Variants of a minibinder against a bacterial ubiquitin-like domain-containing protein

The target was a bacterial ubiquitin-like domain-containing protein.

Target sequence: MADKNVTLVLPSGGTRNAEVPDDVPVKELMPELATTLELPTAGPDGRPVSYRMDSKALGRELQEDETLESAGVPEDDRLMLTADITAG

Starting binder sequence: SEEEKERLRSAYKVFIARYERTKESGEILSPAYEAAYNFVAKYGEEELLKNPALRREAMELMGEILLNVRILPT

Computed backbone of the complex, before any changes:
């Protein structure tokens, strides 16, 4: 099983427990999470919304090319999702 | 585009690695999983990178398997 149990902290401040793949890069995982959680993927002006993911246990932002496994994210970690509205 | 090609390279690598681990563990693969593998294995990474239509289909098939996120009830 390549699944990891985590608590997702939504931009609203709400939390959801989830099983997520731990062998997929964050850059691929984030769009699927946004879709599943019904978070906006485009802003009110139509510009893309990207999200950052911060690990509470690691105390840092996960990089796009990391997986939860490669970053060392432990089971039941809290992952904070924050909208990162940048140009491009 | 180059972004689409990079996404394919990344997904293909992860998908093949997971497929091999799942087979070695003895876990039974769903028909959808086998179909995705058969599709990508038929063409190979290089052909998938060259053909946008094949690349798009491969990404959809692999994504369905790789990006299975389950939100649990609270």

Every structure and binding outcome described here came from computation rather than experiment.

The first step, R18K, left the design a weaker predicted binder than the starting sequence, which stayed on as the reference. R18, on the binder's first helix, had formed a salt bridge with target D23, and with lysine there the binder could not be placed reliably. Since the charge was unchanged, arginine's reach or its broad guanidinium group probably mattered.

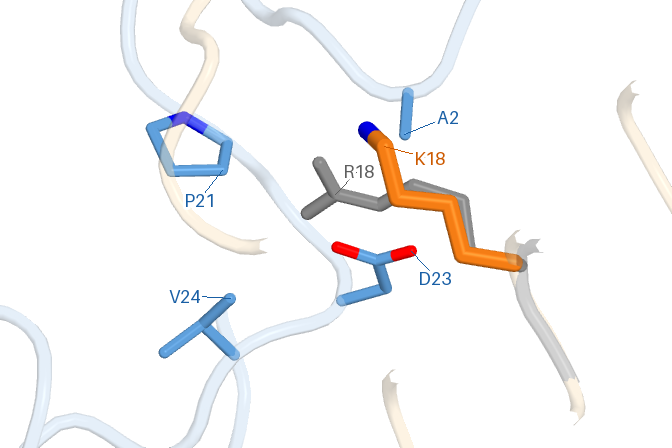
R18K, overlaid on the earlier pose near target A2, P21, D23 and V24, with the old side chain gray, the new one orange and target residues blue. Dashes in these pictures mark polar contacts in a single prediction; the text goes by what most predictions agree on, which may be fewer bonds.

The S10T+V69I+T74Q variant was compared with the reference, and its predicted binding was better. On the first helix, T10 settled against target P25, which serine had only grazed. In the binder's C-terminal loop, I69 kept valine's contacts with target E32 and L33 but exchanged T36 for the more hydrophobic L29. Q74 hydrogen-bonded to the backbone of target T15, where threonine had made no lasting contact. Any of these could have helped, and they went forward together in the new reference.

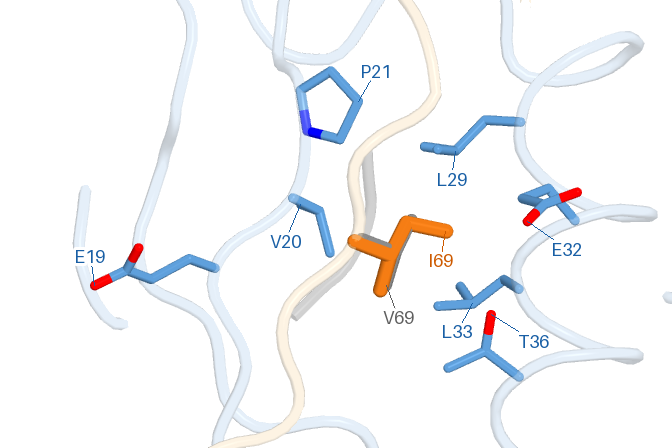
V69I among target V20, P21, L29, E32, L33 and T36.

Under A11Y, modelled binding to the target was far better. Alanine at this first-helix position had made no consistent contact, whereas tyrosine both lay against target E28 and hydrogen-bonded to it. A glutamate offers a short aliphatic stem as well as a carboxylate, and tyrosine, with its ring and hydroxyl, plausibly made use of both. Y11 became part of the reference.

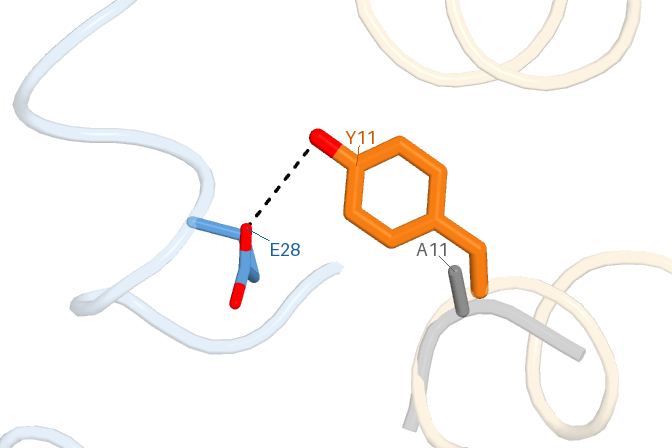
A11Y beside target E28.

The binder bearing R7H+Y11N underperformed the reference in the prediction and was set aside. On the first helix, R7 had formed a salt bridge with target E28, which H7 replaced with a hydrogen bond and some packing. N11 still hydrogen-bonded to E28 but lacked the packing of the tyrosine. Binder T10 now touched E28 too, yet this apparently did not make up for the lost charge pair, the lost ring, or both.

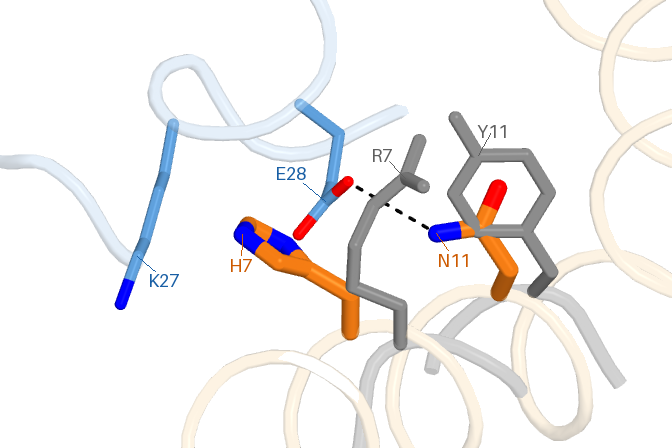
R7H+Y11N with target K27 and E28.

L67Y made for a much weaker predicted binder and was not kept. L67, in the binder's C-terminal loop, had rested on target V24 and E32, and tyrosine extended that footprint to E28 and L29. Binder T10 also picked up target E28, and binder V14 target V24. However, binder Y11 lost both its hydrogen bond and its packing with E28. The likely reading is that the bulkier residue disturbed an interaction worth more than all it added.

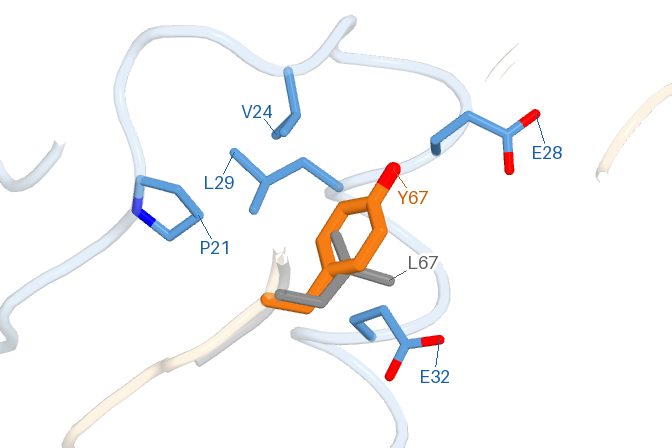
L67Y among target P21, V24, E28, L29 and E32.

When V14I+T22D was set against the reference, its computed binding was judged better, and both edits were carried forward. Binder V14 had touched only target D23, while isoleucine, one carbon larger, spread across D23, V24 and P25. Farther along the first helix, D22 merely brushed target M1, where threonine had had no regular partner. The wider nonpolar contact of I14 seemed the likelier cause, although this step did not separate the edits.

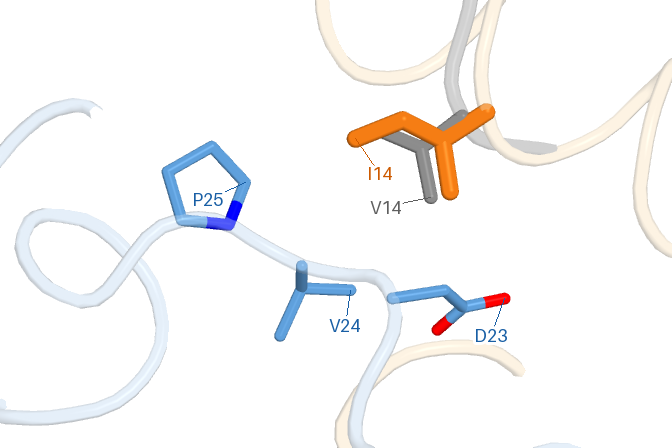
V14I next to target D23, V24 and P25.

With Y11R+D22L+I69L, predicted binding was far worse, and the reference stood. R11 formed a salt bridge with target E28 in place of tyrosine's hydrogen bond and packing, but binder R7 lost its own bridge, as though the arginines competed for one carboxylate. L69 held on to target E32 and L33 while shifting from L29 to V20 and P21, and L22 remained at the fringe of target M1. Binder L72 gained a backbone hydrogen bond to target R16. The loss could have come from the changes around E28, the shifted loop packing, or both.

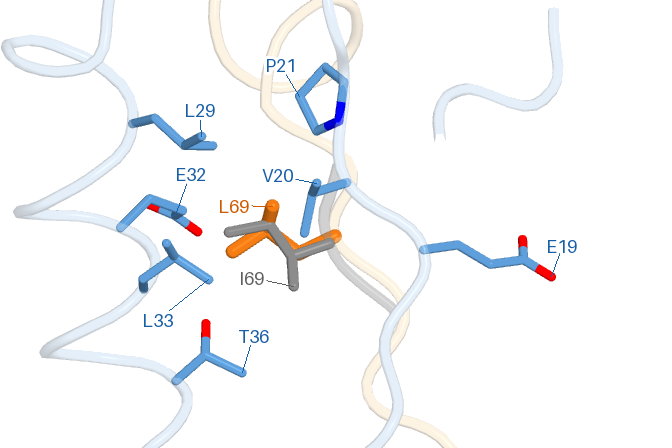
I69L among target V20, P21, L29, E32 and L33.

The design carrying I69M+I71N+L72I was predicted to fall far short of the reference and was dropped. It had no dependable bound arrangement, so only the old contacts could be read. Binder I69 had sat on the target helix, I71 against target R16, T36 and L37, and L72 along target strand residues N17 to E19, pairing backbones with N17. Putting a polar asparagine into the largely nonpolar site of I71 was a reasonable suspect, but either of the other edits could have contributed.

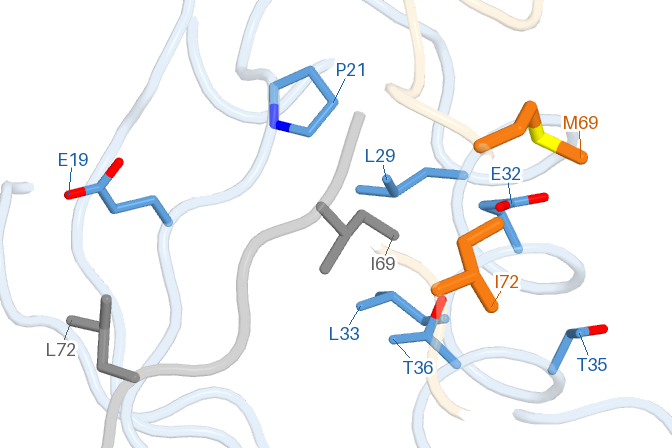
I69M and L72I, overlaid on the earlier pose near target E19, P21, L29, E32, L33 and T36.

I71L left the design about as good a binder in the prediction, and the reference kept its isoleucine. Leucine met the same target residues, R16, T36 and L37. This site between strand and helix seemed to accept an aliphatic side chain of that size wherever its branch fell.

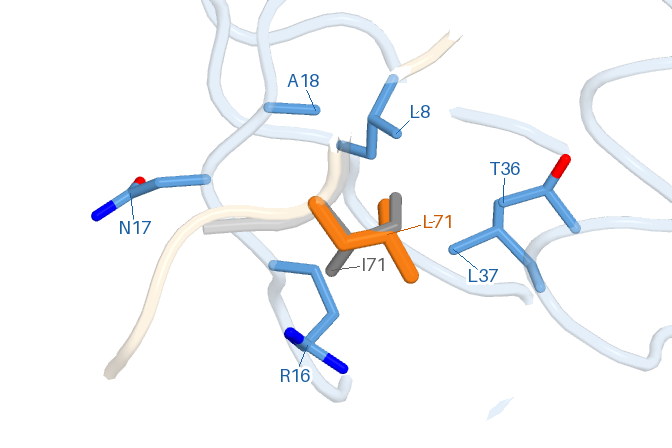
I71L among target L8, R16, A18, T36 and L37.

The R18V variant was weighed against the reference, and its predicted binding was far worse. Binder R18 had leaned on target A2 while forming its salt bridge with target D23. Valine, short and uncharged, could not supply such a bridge, and no trustworthy pose emerged. Together with the lysine result, this suggested that the position needed both the charge and the shape of arginine, which was retained.

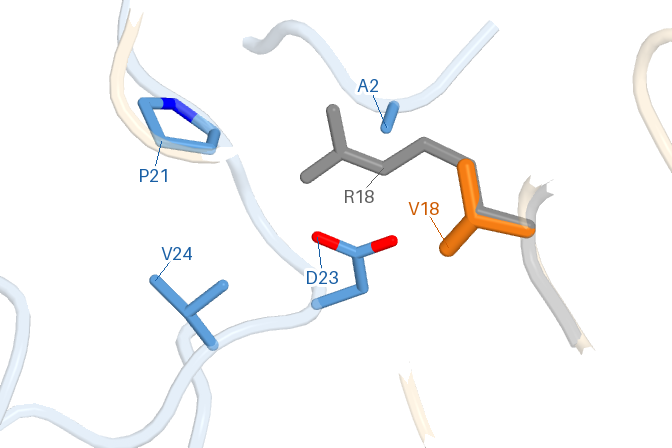
R18V, overlaid on the earlier pose near target A2, P21, D23 and V24.

Under K13R+L72K, computed binding was essentially unaffected, and neither edit was adopted. Position 13 on the binder's first helix had no stable target contact with either side chain. K72 preserved leucine's backbone pairing with target N17 and its packing along N17, A18 and E19, presumably through lysine's long aliphatic stem. It added a hydrogen bond to target N5 and a backbone hydrogen bond to target R16, and binder Q74 came to rest on R16, all without evident benefit.

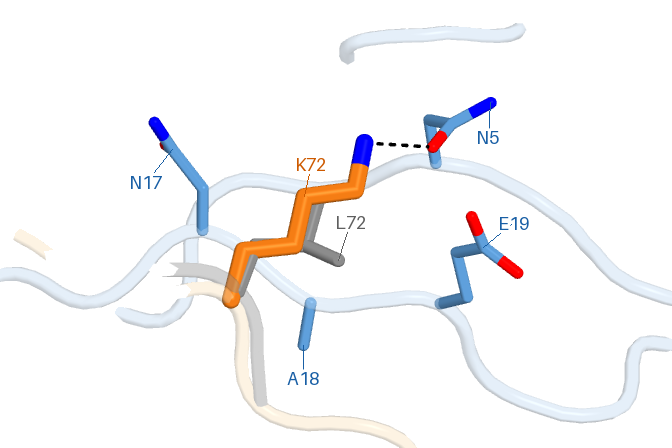
L72K alongside target N5, N17, A18 and E19.

The binder with A35K+E46N+I65Y did far worse than the reference in the calculation and was discarded. These positions lay on the binder's second, third and fourth helices, and none engaged the target consistently before or after. The contacts did not explain the result, though an effect on the binder's own fold was possible.

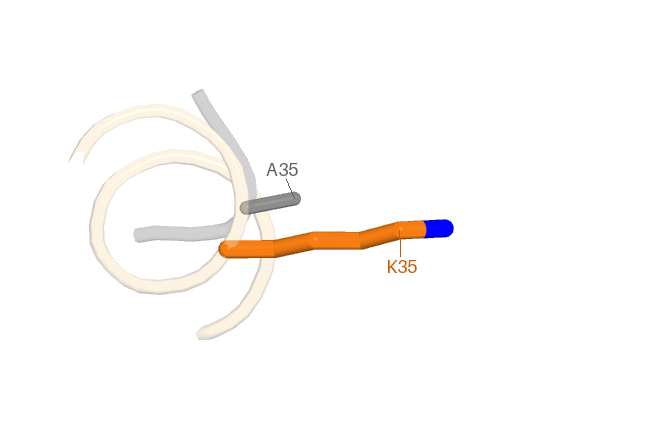
A35K, with no target residue near enough to be drawn.

R21H+L72P+Q74F gave a much weaker predicted binder, so the reference was unchanged. The variant could not be positioned with confidence. Binder R21 had only skimmed target D23, but L72 had paired backbones with target N17, and Q74 had hydrogen-bonded to the backbone of target T15. Proline has no amide hydrogen and restricts the chain, and phenylalanine lacks glutamine's polar tip, so the loop may have lost its hold on the strand. No single edit could be blamed.

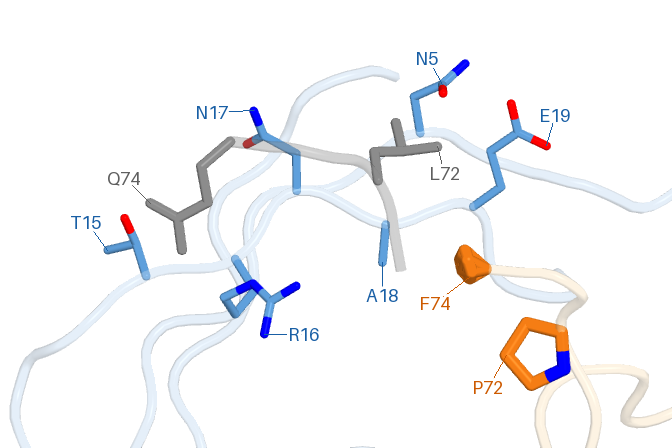
L72P and Q74F, overlaid on the earlier pose near target N5 and T15 to E19.

Assessed against the reference, I14T+L67F+L72K was predicted to bind far less well and went no further. Binder T14 kept target V24 but gave up D23 and P25. F67 reached target E28, while binder Y11 lost its hydrogen bond to that residue and binder I69 lost target L29. Binder T10 gained contact with E28, as it had under L67Y. K72 behaved as it had in the earlier neutral variant, which pointed to the smaller, more polar residue at 14, the ring at 67, or both.

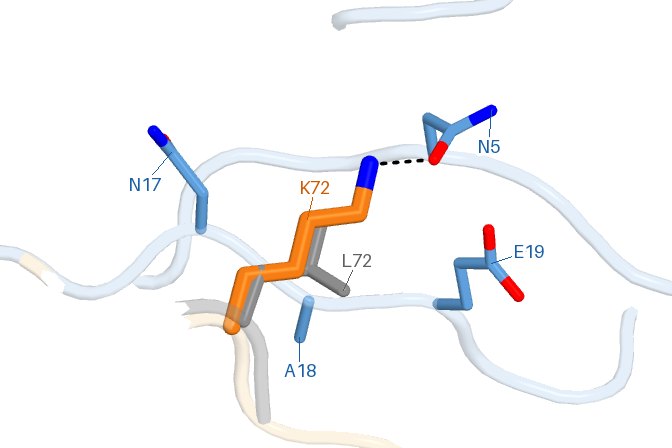
L72K with target N5, N17, A18 and E19.

With R7Y+Y11K, modelled binding was far worse, and both edits were rejected. The pair roughly exchanged the places of the positive charge and the ring on the binder's first helix. K11 formed a salt bridge with target E28, as R7 had, but Y7 hardly reached it, so the hydrogen bond and packing of Y11 went unreplaced. A new hydrogen bond from binder E27 to the backbone of target M1 did not compensate. Placement around E28 seemed to matter as much as chemistry.

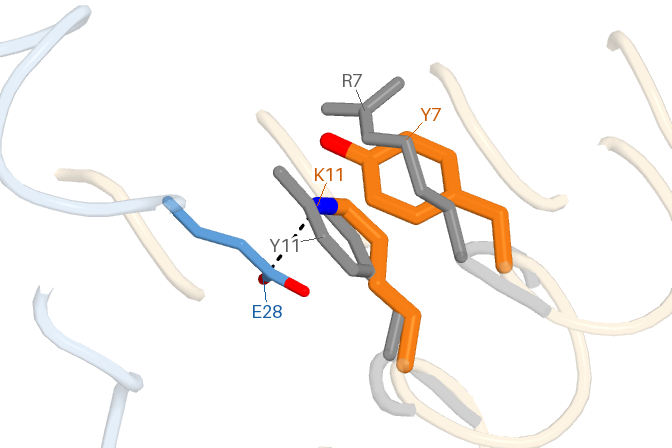
R7Y+Y11K beside target E28.

The binder bearing L72K alone was predicted to perform much like the reference, which retained leucine. Lysine again kept the contacts along target N17 to E19 and added the hydrogen bonds to target N5 and R16, with binder Q74 lying against R16. Polar contacts at a protein surface must compete with water, which may be why these brought no clear gain.

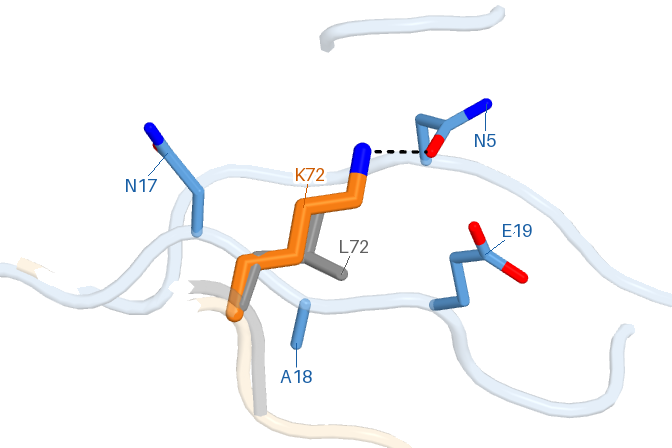
L72K near target N5, N17, A18 and E19.

I14V+M59I+L72N left the design a weaker binder by prediction and was not taken up. Returning to valine shrank the contact of binder position 14 to target D23 alone. N72 maintained backbone pairing and packing with target N17 but no longer covered A18 and E19. Position 59, on the binder's fourth helix, had no regular target contact in either form. Reduced packing at 14, at 72 or at both was the simplest explanation.

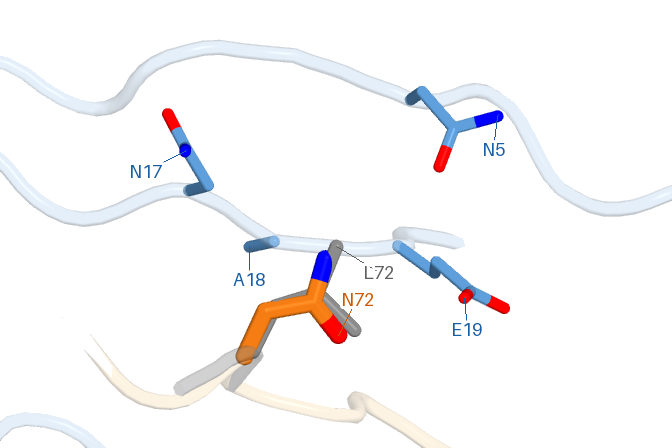
L72N alongside target N5, N17, A18 and E19.

The R18H+I69M+L72Y variant was compared with the reference, and its expected binding was far worse, so it too was set aside. No reliable complex was obtained. Histidine, shorter than arginine and mostly neutral, was unlikely to sustain the salt bridge with target D23, in keeping with the other replacements of binder R18. M69 on the target helix and Y72 on the target strand may also have fitted poorly, but neither was tried alone.

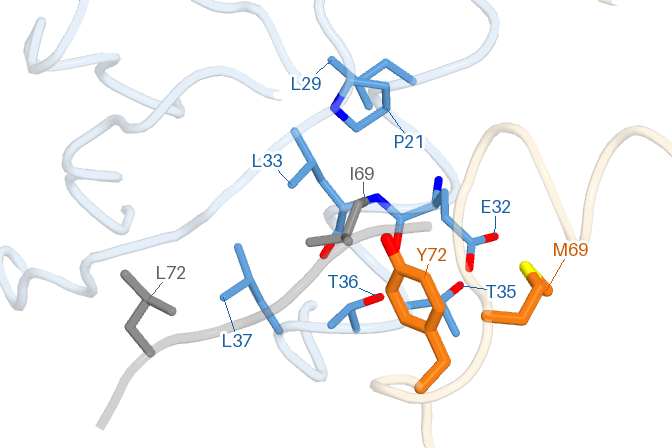
I69M and L72Y, overlaid on the earlier pose near target P21, L29, E32, L33, T36 and L37.

The best design overall carried S10T+A11Y+V14I+T22D+V69I+T74Q. Its predicted binding was far better than that of the start, and its interface was modelled with confidence.

Final binder sequence: SEEEKERLRTYYKIFIARYERDKESGEILSPAYEAAYNFVAKYGEEELLKNPALRREAMELMGEILLNIRILPQ

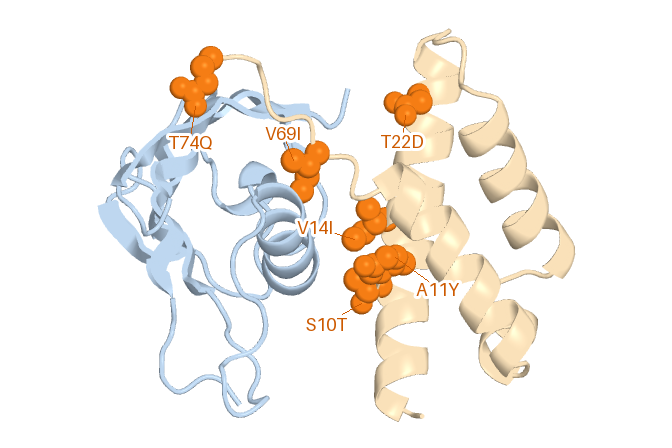
The whole final complex, with the target pale blue, the binder pale orange and the side chains that differ from the start as orange spheres.

Against this target, the predictions favored a binder that held on with its first helix and its C-terminal loop. On the helix, they favored arginine at 18 to pair with target D23, and tyrosine at 11 with arginine at 7 to share target E28. The evidence was firmest for R18 and Y11, where single edits isolated the effect. Isoleucine at 14 and threonine at 10 covered target D23 to P25, although each arrived with other edits.

In the loop, the predictions favored branched aliphatic side chains: leucine at 67 against target V24 and E32, isoleucine at 69 against target L29, E32 and L33, and isoleucine or leucine at 71 against target R16, T36 and L37. Binder R70, never varied, paired backbones and formed a salt bridge with target E19. Position 72 continued the pairing at target N17, with leucine or lysine long enough to lie along the strand, and glutamine at 74 reached the backbone of target T15.

The predictions disfavored replacing binder R18, even with lysine, giving up the tyrosine at 11, and placing an aromatic ring at 67. Variants with asparagine at 71 or proline at 72 also fared poorly, though always alongside other edits, and positions away from the interface were not automatically safe to change. Extra contacts were not favored when they came at the expense of the existing hold on target E28.